Design review of an antibody Fv against a conjugal transfer protein

The target was the conjugal transfer protein from Anaerolineae bacterium.

Target sequence: MYSTKCSSCSQPITLKTEEIREAVAEAEAQNFTHYQMPCPKCRRPVKIPVKLLKLKLPRQTSEPASEPGSESK

Starting Fv, numbered sequentially along each chain: VH: QVQLVQSGAEVVKPGASVKVSCKASGYTSSYHIIHWVRQAPGQGLEWIGSIFPYYDGANYAQKFQGRATLTVDTSISTAYMELSRLRSDDTAVYYCTRPYHASGYFMAVWGKGTTVTVSS VL: DIVMTQTPLSLSVTPGQPASISCKSSQSLVDDDGYYYLSWYLQKPGQSPQSLIYKASNRASGVPDRFSGSGSGTDFTLKISRVEAEDVGVYYCGQDLTATYTFGSGTKVEIK

Co-folded model of the target and the binder:
């Protein structure tokens, strides 16, 4: 799990592992450094560095097969 | 790549309702915001509303409040837009669209549209 | 609602010449991150809209570098450095700063 707060209204934000995996996969496919989602309370963008999301992914899978520098610029 | 696959064209009578579906496929995600935008013949783009599937929250343009209903079935990655009490000026192409995660609510990926024709 | 005013309503361009489209918003589109949440879209004849520019100046994936966005505050511009036949269509600006998303009325670009 990853937890943060909305910078605009302080609403707690929690992402589950499936959401984190999807966010990281899309960020890497499009070569983005940050994930954005609407705040559930105020609807303003909540911006989360992809590096922080990666730290919350399970590390028990075959790590050498992880995408080291998937082709993107 | 994410693709948005919309249901087929509809012909309906005034006063009826229509429900358009939008299925996300390709790149794996079932928890993205979905926007609904329509375009009447020869007209510009008009935002109807948006839904965030994770917390089942929806926001509507004032014009559509009370007539449009946005829902999501996350088990099949499918969003729905229902418009009730249809009138002839609801004849339009209805698009679903979604952002990339880093572009805010930018309408990055567009469905091909669903033509809804309201005729007597 | 944030009103988006787009000019001109239509534009006829000689191939290879530049084109410029203006979009003005009724209020500033800046967020605390310093970005302006203004987007540009192209609808080619018979197609659904496609994304061109997000956050005022960022090209969407696959968009040629002859397209550029600029502006700040309430005044934004889309420029096409050399118009090509495939650039024909209707261009829309839109704001995505607020939960009440709004579009400009569109600018039709034709080749003459």
């Amino acid at each position: 799990m990853y937890s943060t707060k909305c910078s605009s209204c302080s609403q707690p934000i929690t992402l589950k592992t499936e959401e984190i995996r999807e966010a990281v996969a899309e960020a890497e496919a499009q070569n983005f450094t940050h994930y954005q989602m609407p705040c559930p309370k105020c609807r303003r963008p909540v911006k989360i560095p992809v590096k922080l999301l990666k730290l919350k992914l399970p590390r028990q899978t075959s790590e050498p097969a992880s995408e080291p520098g998937s082709e993107s610029k | 790549q994410v693709q948005l696959v919309q249901s087929g064209a509809e012909v309906v009578k005034p006063g009826a309702s229509v429900k358009v579906s939008c299925k996300a496929s390709g790149y794996t995600s079932s928890y993205h915001i979905i926007h609904w935008v329509r375009q009447a013949p020869g007209q510009g783009l008009e935002w109807i509303g948006s839904i965030f599937p994770y917390y089942d929250g929806a926001n509507y343009a004032q014009k559509f409040q009370g007539r449009a209903t946005l829902t999501v079935d996350t088990s099949i990655s499918t969003a729905y837009m229902e418009l009730s009490r249809l009138r002839s000026d609801d004849t339009a192409v209805y698009y679903c669209t979604r952002p990339y995660h880093a572009s805010g609510y930018f309408m990055a990926v567009w469905g091909k549209g669903t033509t809804v024709t309201v005729s007597s | 609602d944030i009103v988006m005013t787009q000019t001109p309503l239509s534009l006829s361009v000689t191939p290879g010449q530049p084109a410029s489209i203006s979009c003005k918003s009724s209020q500033s589109l800046v967020d605390d991150d310093g970005y302006y949440y203004l987007s540009w879209y192209l609808q080619k004849p018979g197609q659904s809209p496609q994304s061109l520019i997000y956050k005022a100046s960022n090209r969407a994936s696959g968009v040629p570098d002859r397209f550029s966005g600029s502006g700040s505050g309430t005044d934004f511009t889309l420029k096409i450095s050399r118009v090509e036949a495939e650039d024909v269509g209707v261009y829309y600006c839109g704001q995505d700063l607020t939960a009440t998303y709004t579009f400009g009325s569109g600018t039709k670009v034709e080749i003459k």

All structures and binding effects described here were computed, not measured.

The first mutant carried heavy Ala58→Trp/Tyr105→Leu. The starting design had no reliable pose, so neither original residue had assignable contacts. Predicted affinity fell, and the start remained the baseline. The mutant could not be placed reliably either, leaving the drop unexplained.

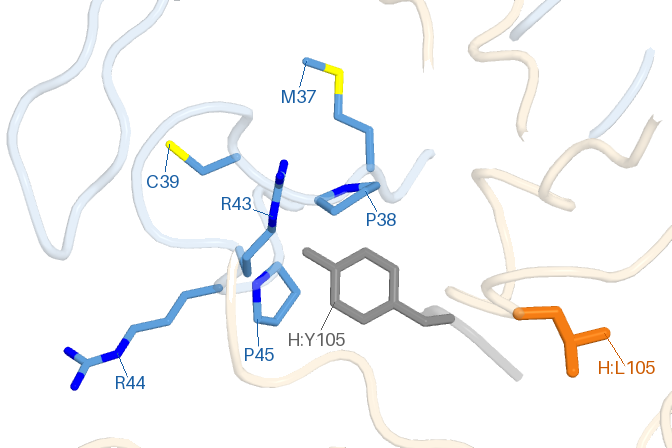
Heavy Tyr105→Leu near target Met37, Pro38 and Pro45, with the old side chain gray, the new one orange and target residues blue. These views use one predicted model apiece and draw its polar contacts as dashes; the description keeps to bonds found in a majority of the models.

Heavy Tyr54→Lys/Gly57→Met changed CDR-H2, again with no known prior contacts. This mutant was predicted to bind more strongly and became the baseline. A credible pose emerged, in which heavy Lys54 formed a salt bridge with target Glu19 and a hydrogen bond to the target Thr14 backbone, while heavy Met57 rested against target Pro40. Charge pairing and nonpolar packing may both have helped.

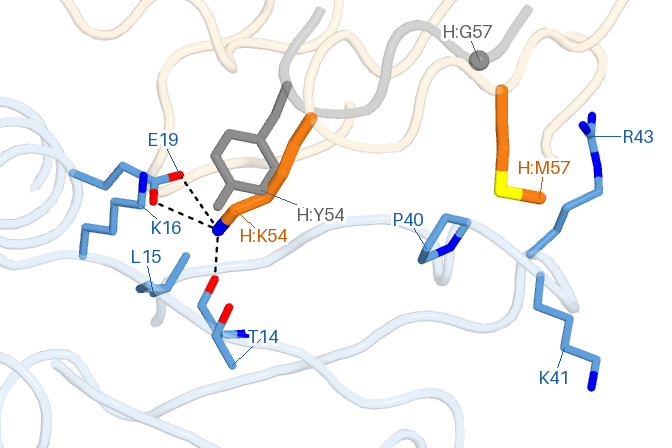
Heavy Tyr54→Lys/Gly57→Met near target Thr14, Glu19 and Pro40.

Heavy Phe52→Asp/light Leu97→Phe replaced a ring lying against target Pro38 and a leucine with no lasting contact. The result was a stronger predicted hit, and both mutations were kept. Neither new residue held a contact, but heavy Ile33 now met target Pro38 and light Tyr35 hydrogen-bonded to target His34. Other contacts were lost, so the cause of the gain was unclear.

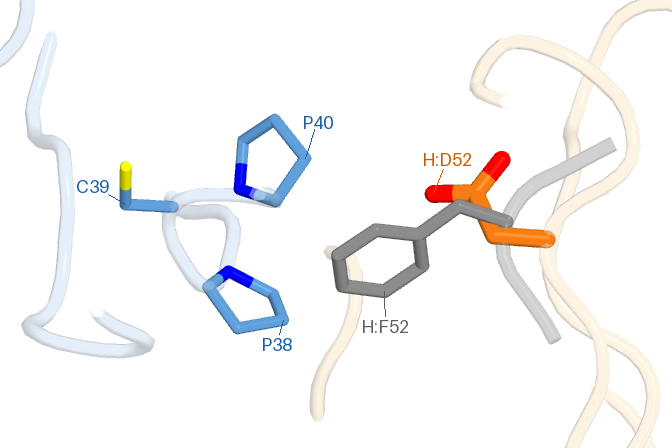
Heavy Phe52→Asp beside target Pro38, Cys39 and Pro40.

In heavy Tyr55→Asn/light Asp31→Gly/light Asp32→Asn, the tyrosine had touched target Pro40, light Asp31 had paired with target Lys47, and light Asp32 had no regular partner. Modelled affinity fell sharply, and no trustworthy pose remained. Losing the ring, the salt bridge or both may have unseated the binder.

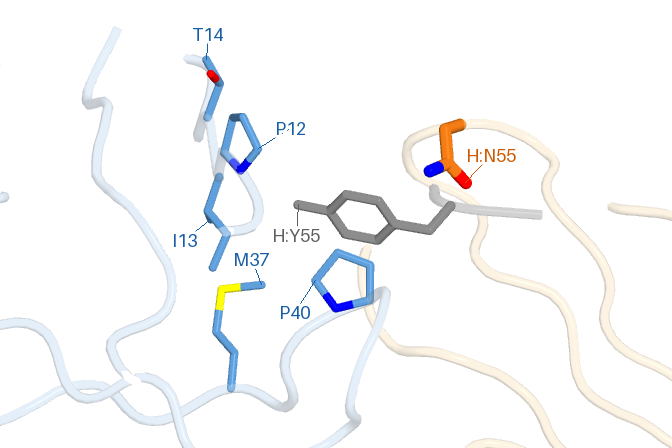
Heavy Tyr55→Asn near target Ile13, Thr14 and Pro40.

Next came heavy Tyr55→Arg/heavy Tyr100→Ala/light Phe97→Tyr. Heavy Tyr55 had contacted target Pro40, heavy Tyr100 had covered target Glu26, Gln30 and Phe32, and light Phe97 had no stable contact. Computed binding was weaker than the baseline's. In a shifted pose, the arginine kept target Pro40 and paired with target Glu19, but the alanine held nothing and heavy Lys54 lost its hydrogen bond. The added charge pairing apparently did not offset these losses.

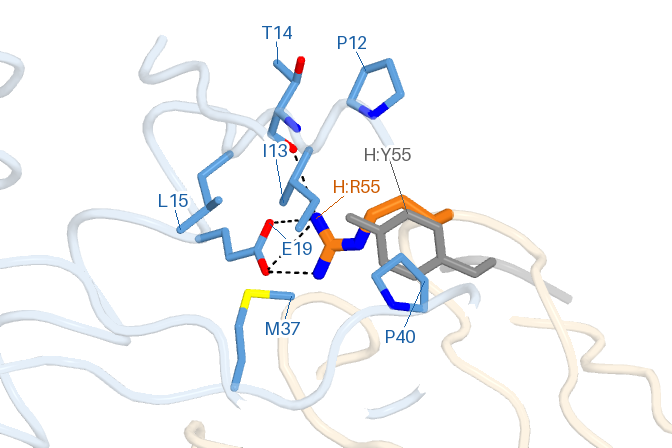
Heavy Tyr55→Arg near target Thr14, Glu19 and Pro40.

Heavy Ile33→Val/light Ala99→Thr altered residues touching target Pro38 and Arg43, respectively. It gave a weaker predicted hit than the baseline. The threonine stayed against target Arg43, while the shorter valine no longer reached target Pro38, which may have outweighed new light-chain contacts elsewhere.

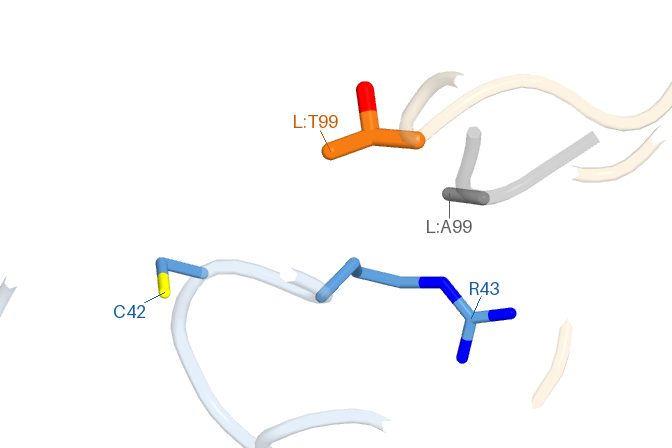
Light Ala99→Thr beside target Cys42 and Arg43.

Heavy Tyr27→Phe/Tyr31→Val/Tyr100→Leu replaced tyrosines that had, in turn, grazed target Glu22, leaned on target Glu19, and covered target Glu26, Gln30 and Phe32. Expected affinity fell. The phenylalanine and valine made no lasting contact, and the leucine only brushed target Glu26. Reduced packing along the target helix was a plausible cause.

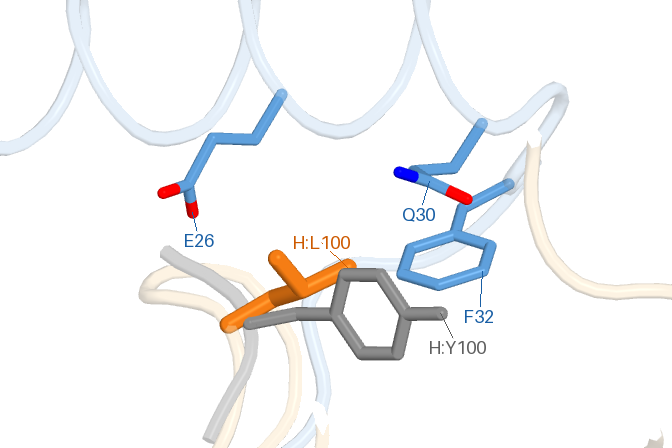
Heavy Tyr100→Leu near target Glu26, Gln30 and Phe32.

Heavy Tyr31→Leu/heavy His101→Pro/light Asp96→Ala followed. The tyrosine had touched target Glu19, the histidine had met target Glu26 through packing and a hydrogen bond from its own backbone, and the aspartate had no steady partner. This mutant was predicted to bind far more strongly and became the baseline.

Of the new residues, only heavy Pro101 engaged the target, at Glu22 and Glu26. Heavy Arg98 gained a salt bridge to target Glu22 and heavy Asp52 reached target Pro40, although heavy Tyr100 left target Gln30 and Phe32, and heavy Ile33 left target Pro38. Proline restricts the backbone and may have held CDR-H3 in a suitable shape, but its effect was not isolated.

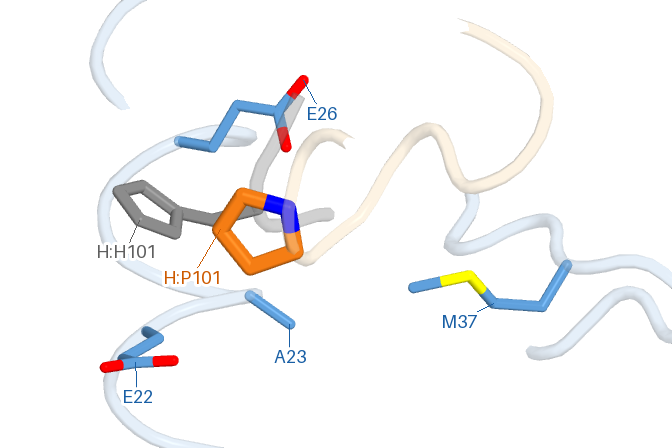
Heavy His101→Pro near target Glu22, Ala23 and Glu26.

Heavy Ile33→Leu/Pro101→Tyr changed the now disengaged isoleucine and the proline lying against target Glu22 and Glu26. The mutant was a far weaker predicted hit. The leucine reached target Met37 and Pro38, and the tyrosine kept the proline's partners, but heavy Arg98 lost its salt bridge and heavy Ala102 changed partners. The loop's arrangement seemed to matter more than added packing.

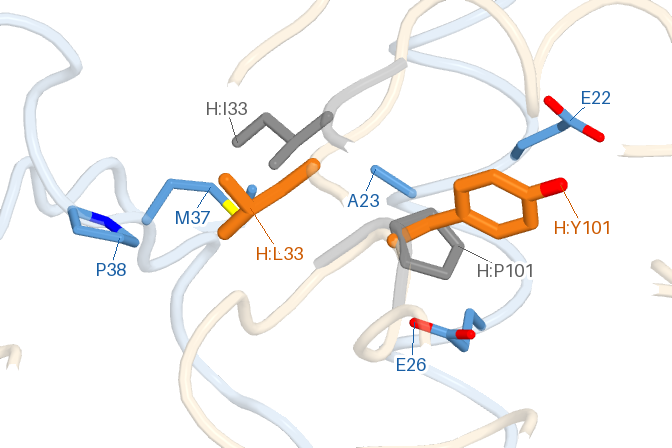
Heavy Pro101→Tyr/Ile33→Leu near target Glu22, Glu26, Met37 and Pro38.

In heavy Gly104→Pro/light Tyr54→Val, the glycine had formed a backbone-to-backbone hydrogen bond with target Gln36. The framework tyrosine had hydrogen-bonded to target Glu26 and covered target Glu26, Gln30 and Phe32. Predicted affinity dropped steeply. The proline touched target Met37 but lost the backbone bond, and the valine disengaged. Proline lacks an amide hydrogen and probably paired poorly with the target strand, though either mutation could have been costly.

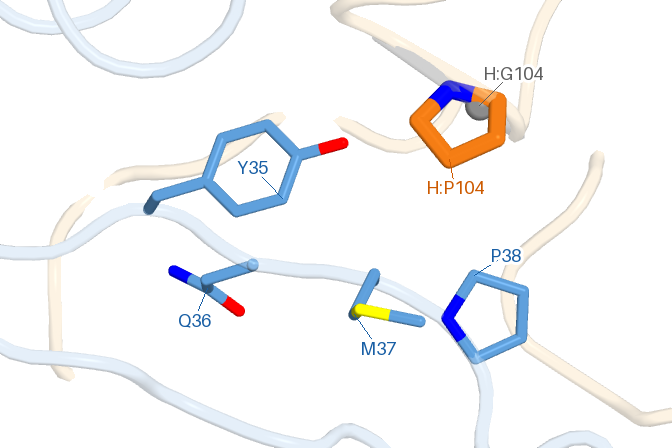
Heavy Gly104→Pro near target Gln36 and Met37, with the old binder overlaid on the new pose.

Heavy Tyr100→Leu/light Tyr54→Phe/light Ala99→Leu was then evaluated. Both tyrosines had contacted target Glu26, and the alanine had touched target Arg43. Modelled binding was far weaker than the baseline's. Both leucines preserved the earlier contacts, but light Phe54 came away from the target and the heavy Arg98 salt bridge broke. This suggested that the light Tyr54 hydroxyl helped anchor its ring.

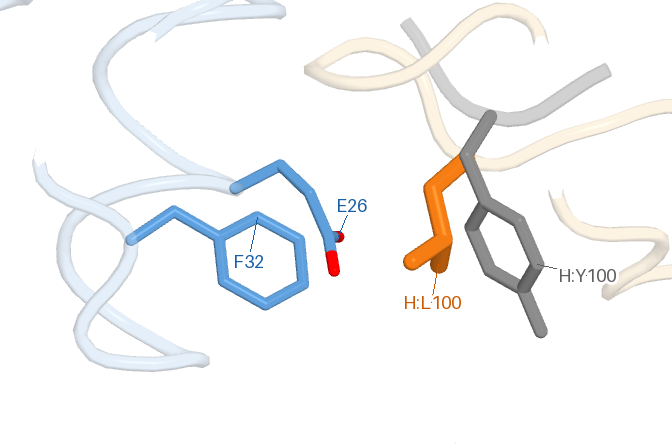
Heavy Tyr100→Leu beside target Glu26 and Phe32.

Heavy Tyr55→Ser/heavy Met57→Ser/light Tyr54→Ser exchanged large side chains for serine. The heavy pair had spanned target Ile13, Thr14, Pro40 and Lys41, and the light tyrosine target Glu26, Gln30 and Phe32. This was a much weaker predicted hit. Heavy Ser55 still touched target Pro40 and bonded to its backbone, but heavy Ser57 only skimmed it and light Ser54 held nothing. Serine was probably too small to replace the lost surface.

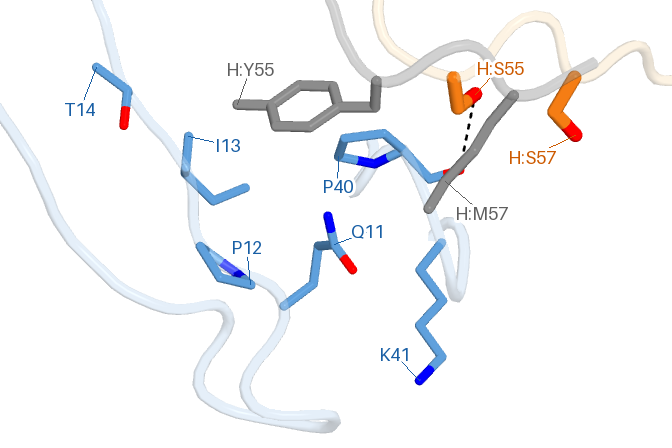
Heavy Tyr55→Ser/Met57→Ser near target Ile13, Thr14, Pro40 and Lys41.

In heavy Ile33→Val/heavy Pro101→Tyr/light Tyr37→Leu, the isoleucine had no regular partner, the proline had met target Glu22 and Glu26, and the light tyrosine had hydrogen-bonded to target Gln36. Computed affinity fell greatly. Heavy Tyr101 still reached both glutamates, but light Leu37 merely grazed target Gln36, and heavy Val33 stayed disengaged. The missing hydroxyl and a less constrained loop were both possible causes.

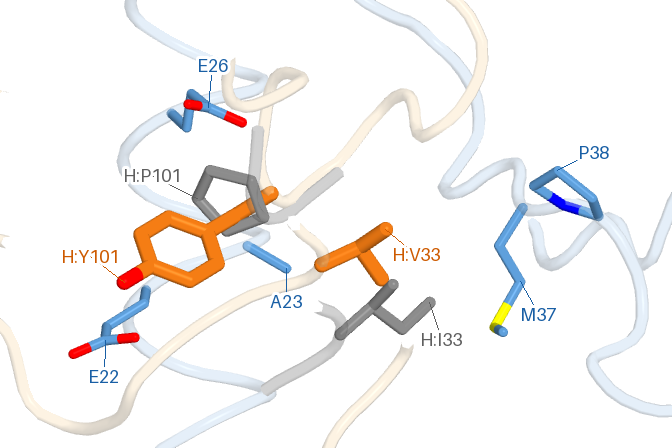
Heavy Pro101→Tyr/Ile33→Val near target Glu22, Glu26 and Pro38.

Heavy Tyr100→Arg/light Lys55→Leu replaced residues resting on target Glu26 and Phe32, respectively. The mutant was expected to bind far more weakly than the baseline. The arginine lay against target Glu26 without forming a salt bridge, the leucine only brushed target Gln36, and heavy Arg98 lost target Glu22. Extra positive charge beside the acidic helix apparently brought no useful pairing.

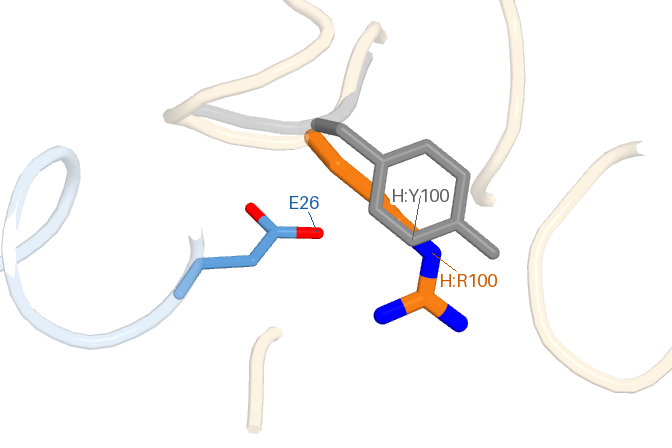
Heavy Tyr100→Arg beside target Glu26.

Heavy Tyr100→Asn/Ser103→Thr/Tyr105→Asn lay wholly in CDR-H3. Heavy Tyr100 had touched target Glu26, and heavy Ser103 had hydrogen-bonded to it. Heavy Tyr105 had covered target Gln36, Met37, Pro38 and Pro45 and bonded to the target Arg43 backbone. The mutant was a weaker predicted hit. The pose moved, the residues at heavy 100 and 103 left target Glu26, and heavy Asn105 kept only target Pro38 and the backbone bond. The grip on both helix and strands had probably loosened.

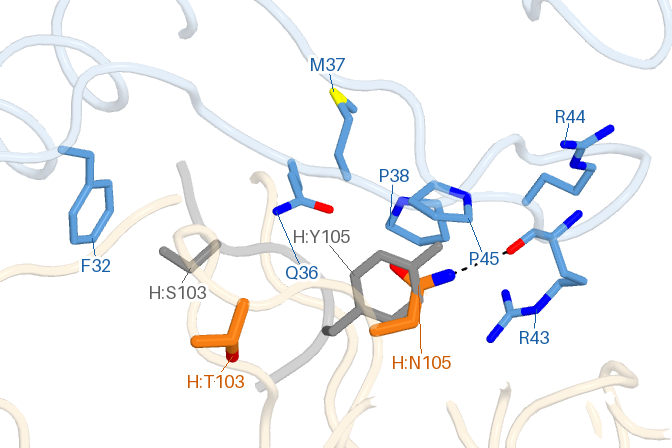
Heavy Tyr105→Asn/Ser103→Thr near target Gln36, Pro38, Arg43 and Pro45.

Heavy Pro101→Ser/heavy Tyr105→Asn/light Ala99→Thr changed the proline on target Glu22 and Glu26, the ring on the target strands and the alanine on target Arg43. Predicted affinity fell sharply. In an altered pose, the serine met target Tyr35, the asparagine only target Pro38, and the threonine target Cys42 and Arg43. Backbone bonds from heavy Ala102 to target Gln36 and heavy Ser103 to target Glu26 disappeared, suggesting that the loop had slipped.

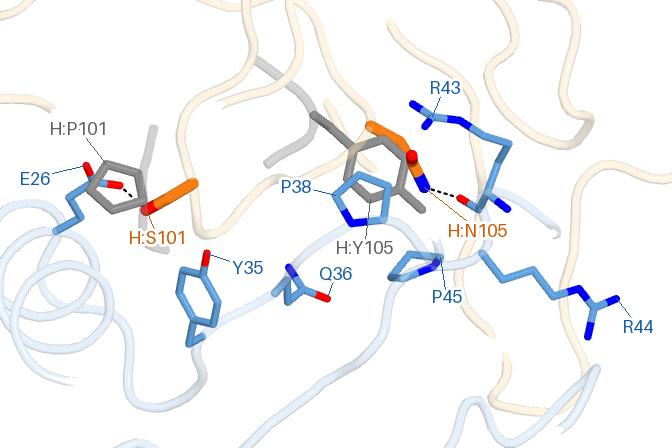
Heavy Tyr105→Asn/Pro101→Ser near target Glu26, Tyr35, Gln36 and Pro38.

Heavy Tyr27→Ser/Gly104→Val replaced a tyrosine without lasting contacts and the glycine bonded to the target Gln36 backbone. Modelled binding was far weaker than the baseline's. The serine stayed disengaged, while the valine touched target Met37 and Pro38 but lost the backbone bond. As with proline, a side chain here seemed to prevent close pairing with the strand.

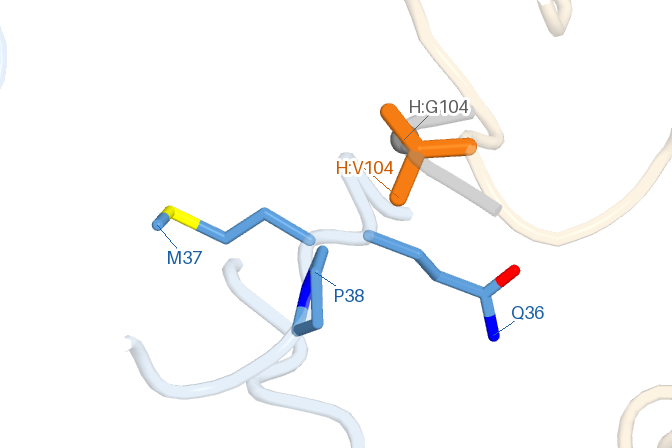
Heavy Gly104→Val near target Gln36, Met37 and Pro38.

The best design combined heavy Tyr31→Leu/Phe52→Asp/Tyr54→Lys/Gly57→Met/His101→Pro with light Asp96→Ala/Leu97→Phe. It had a confidently modelled interface and was predicted to bind far more strongly than the start.

Final sequence: VH: QVQLVQSGAEVVKPGASVKVSCKASGYTSSLHIIHWVRQAPGQGLEWIGSIDPKYDMANYAQKFQGRATLTVDTSISTAYMELSRLRSDDTAVYYCTRPYPASGYFMAVWGKGTTVTVSS VL: DIVMTQTPLSLSVTPGQPASISCKSSQSLVDDDGYYYLSWYLQKPGQSPQSLIYKASNRASGVPDRFSGSGSGTDFTLKISRVEAEDVGVYYCGQAFTATYTFGSGTKVEIK

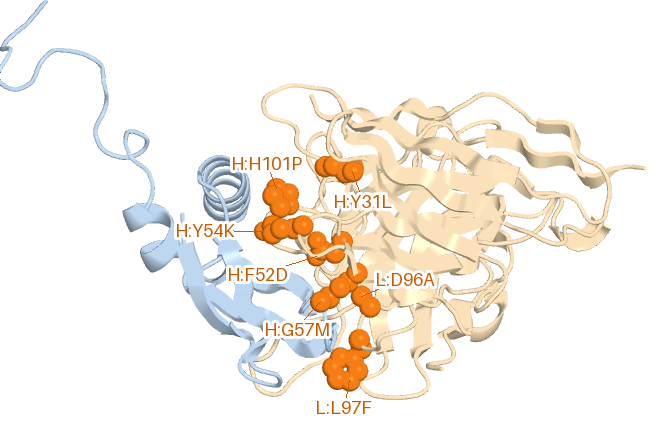
The final complex, with the target pale blue, the binder pale orange and side chains differing from the start as orange spheres.

The predictions favored a CDR-H3 that joined the target's acidic helix to its strands. On the helix side, that meant heavy Arg98 pairing with target Glu22, and heavy Tyr100, a rigid Pro101 and a small, polar Ser103 at target Glu26. On the strand side, it meant small heavy Ala102 and Gly104 bonding to the target Gln36 backbone, with aromatic heavy Tyr105 over target Pro38 and Pro45. Around this loop, they favored positive heavy Lys54 at target Glu19, bulky heavy Tyr55 and Met57 at target Pro40, acidic light Asp31 and Asp33 at target Lys47, and hydroxyl-bearing light Tyr37 and Tyr54 at target Gln36 and Glu26.

The predictions disfavored bulk at heavy 104, replacing heavy Pro101, and exchanging these tyrosines, even where new contacts appeared. Because every mutant combined mutations, each positional preference remained an inference.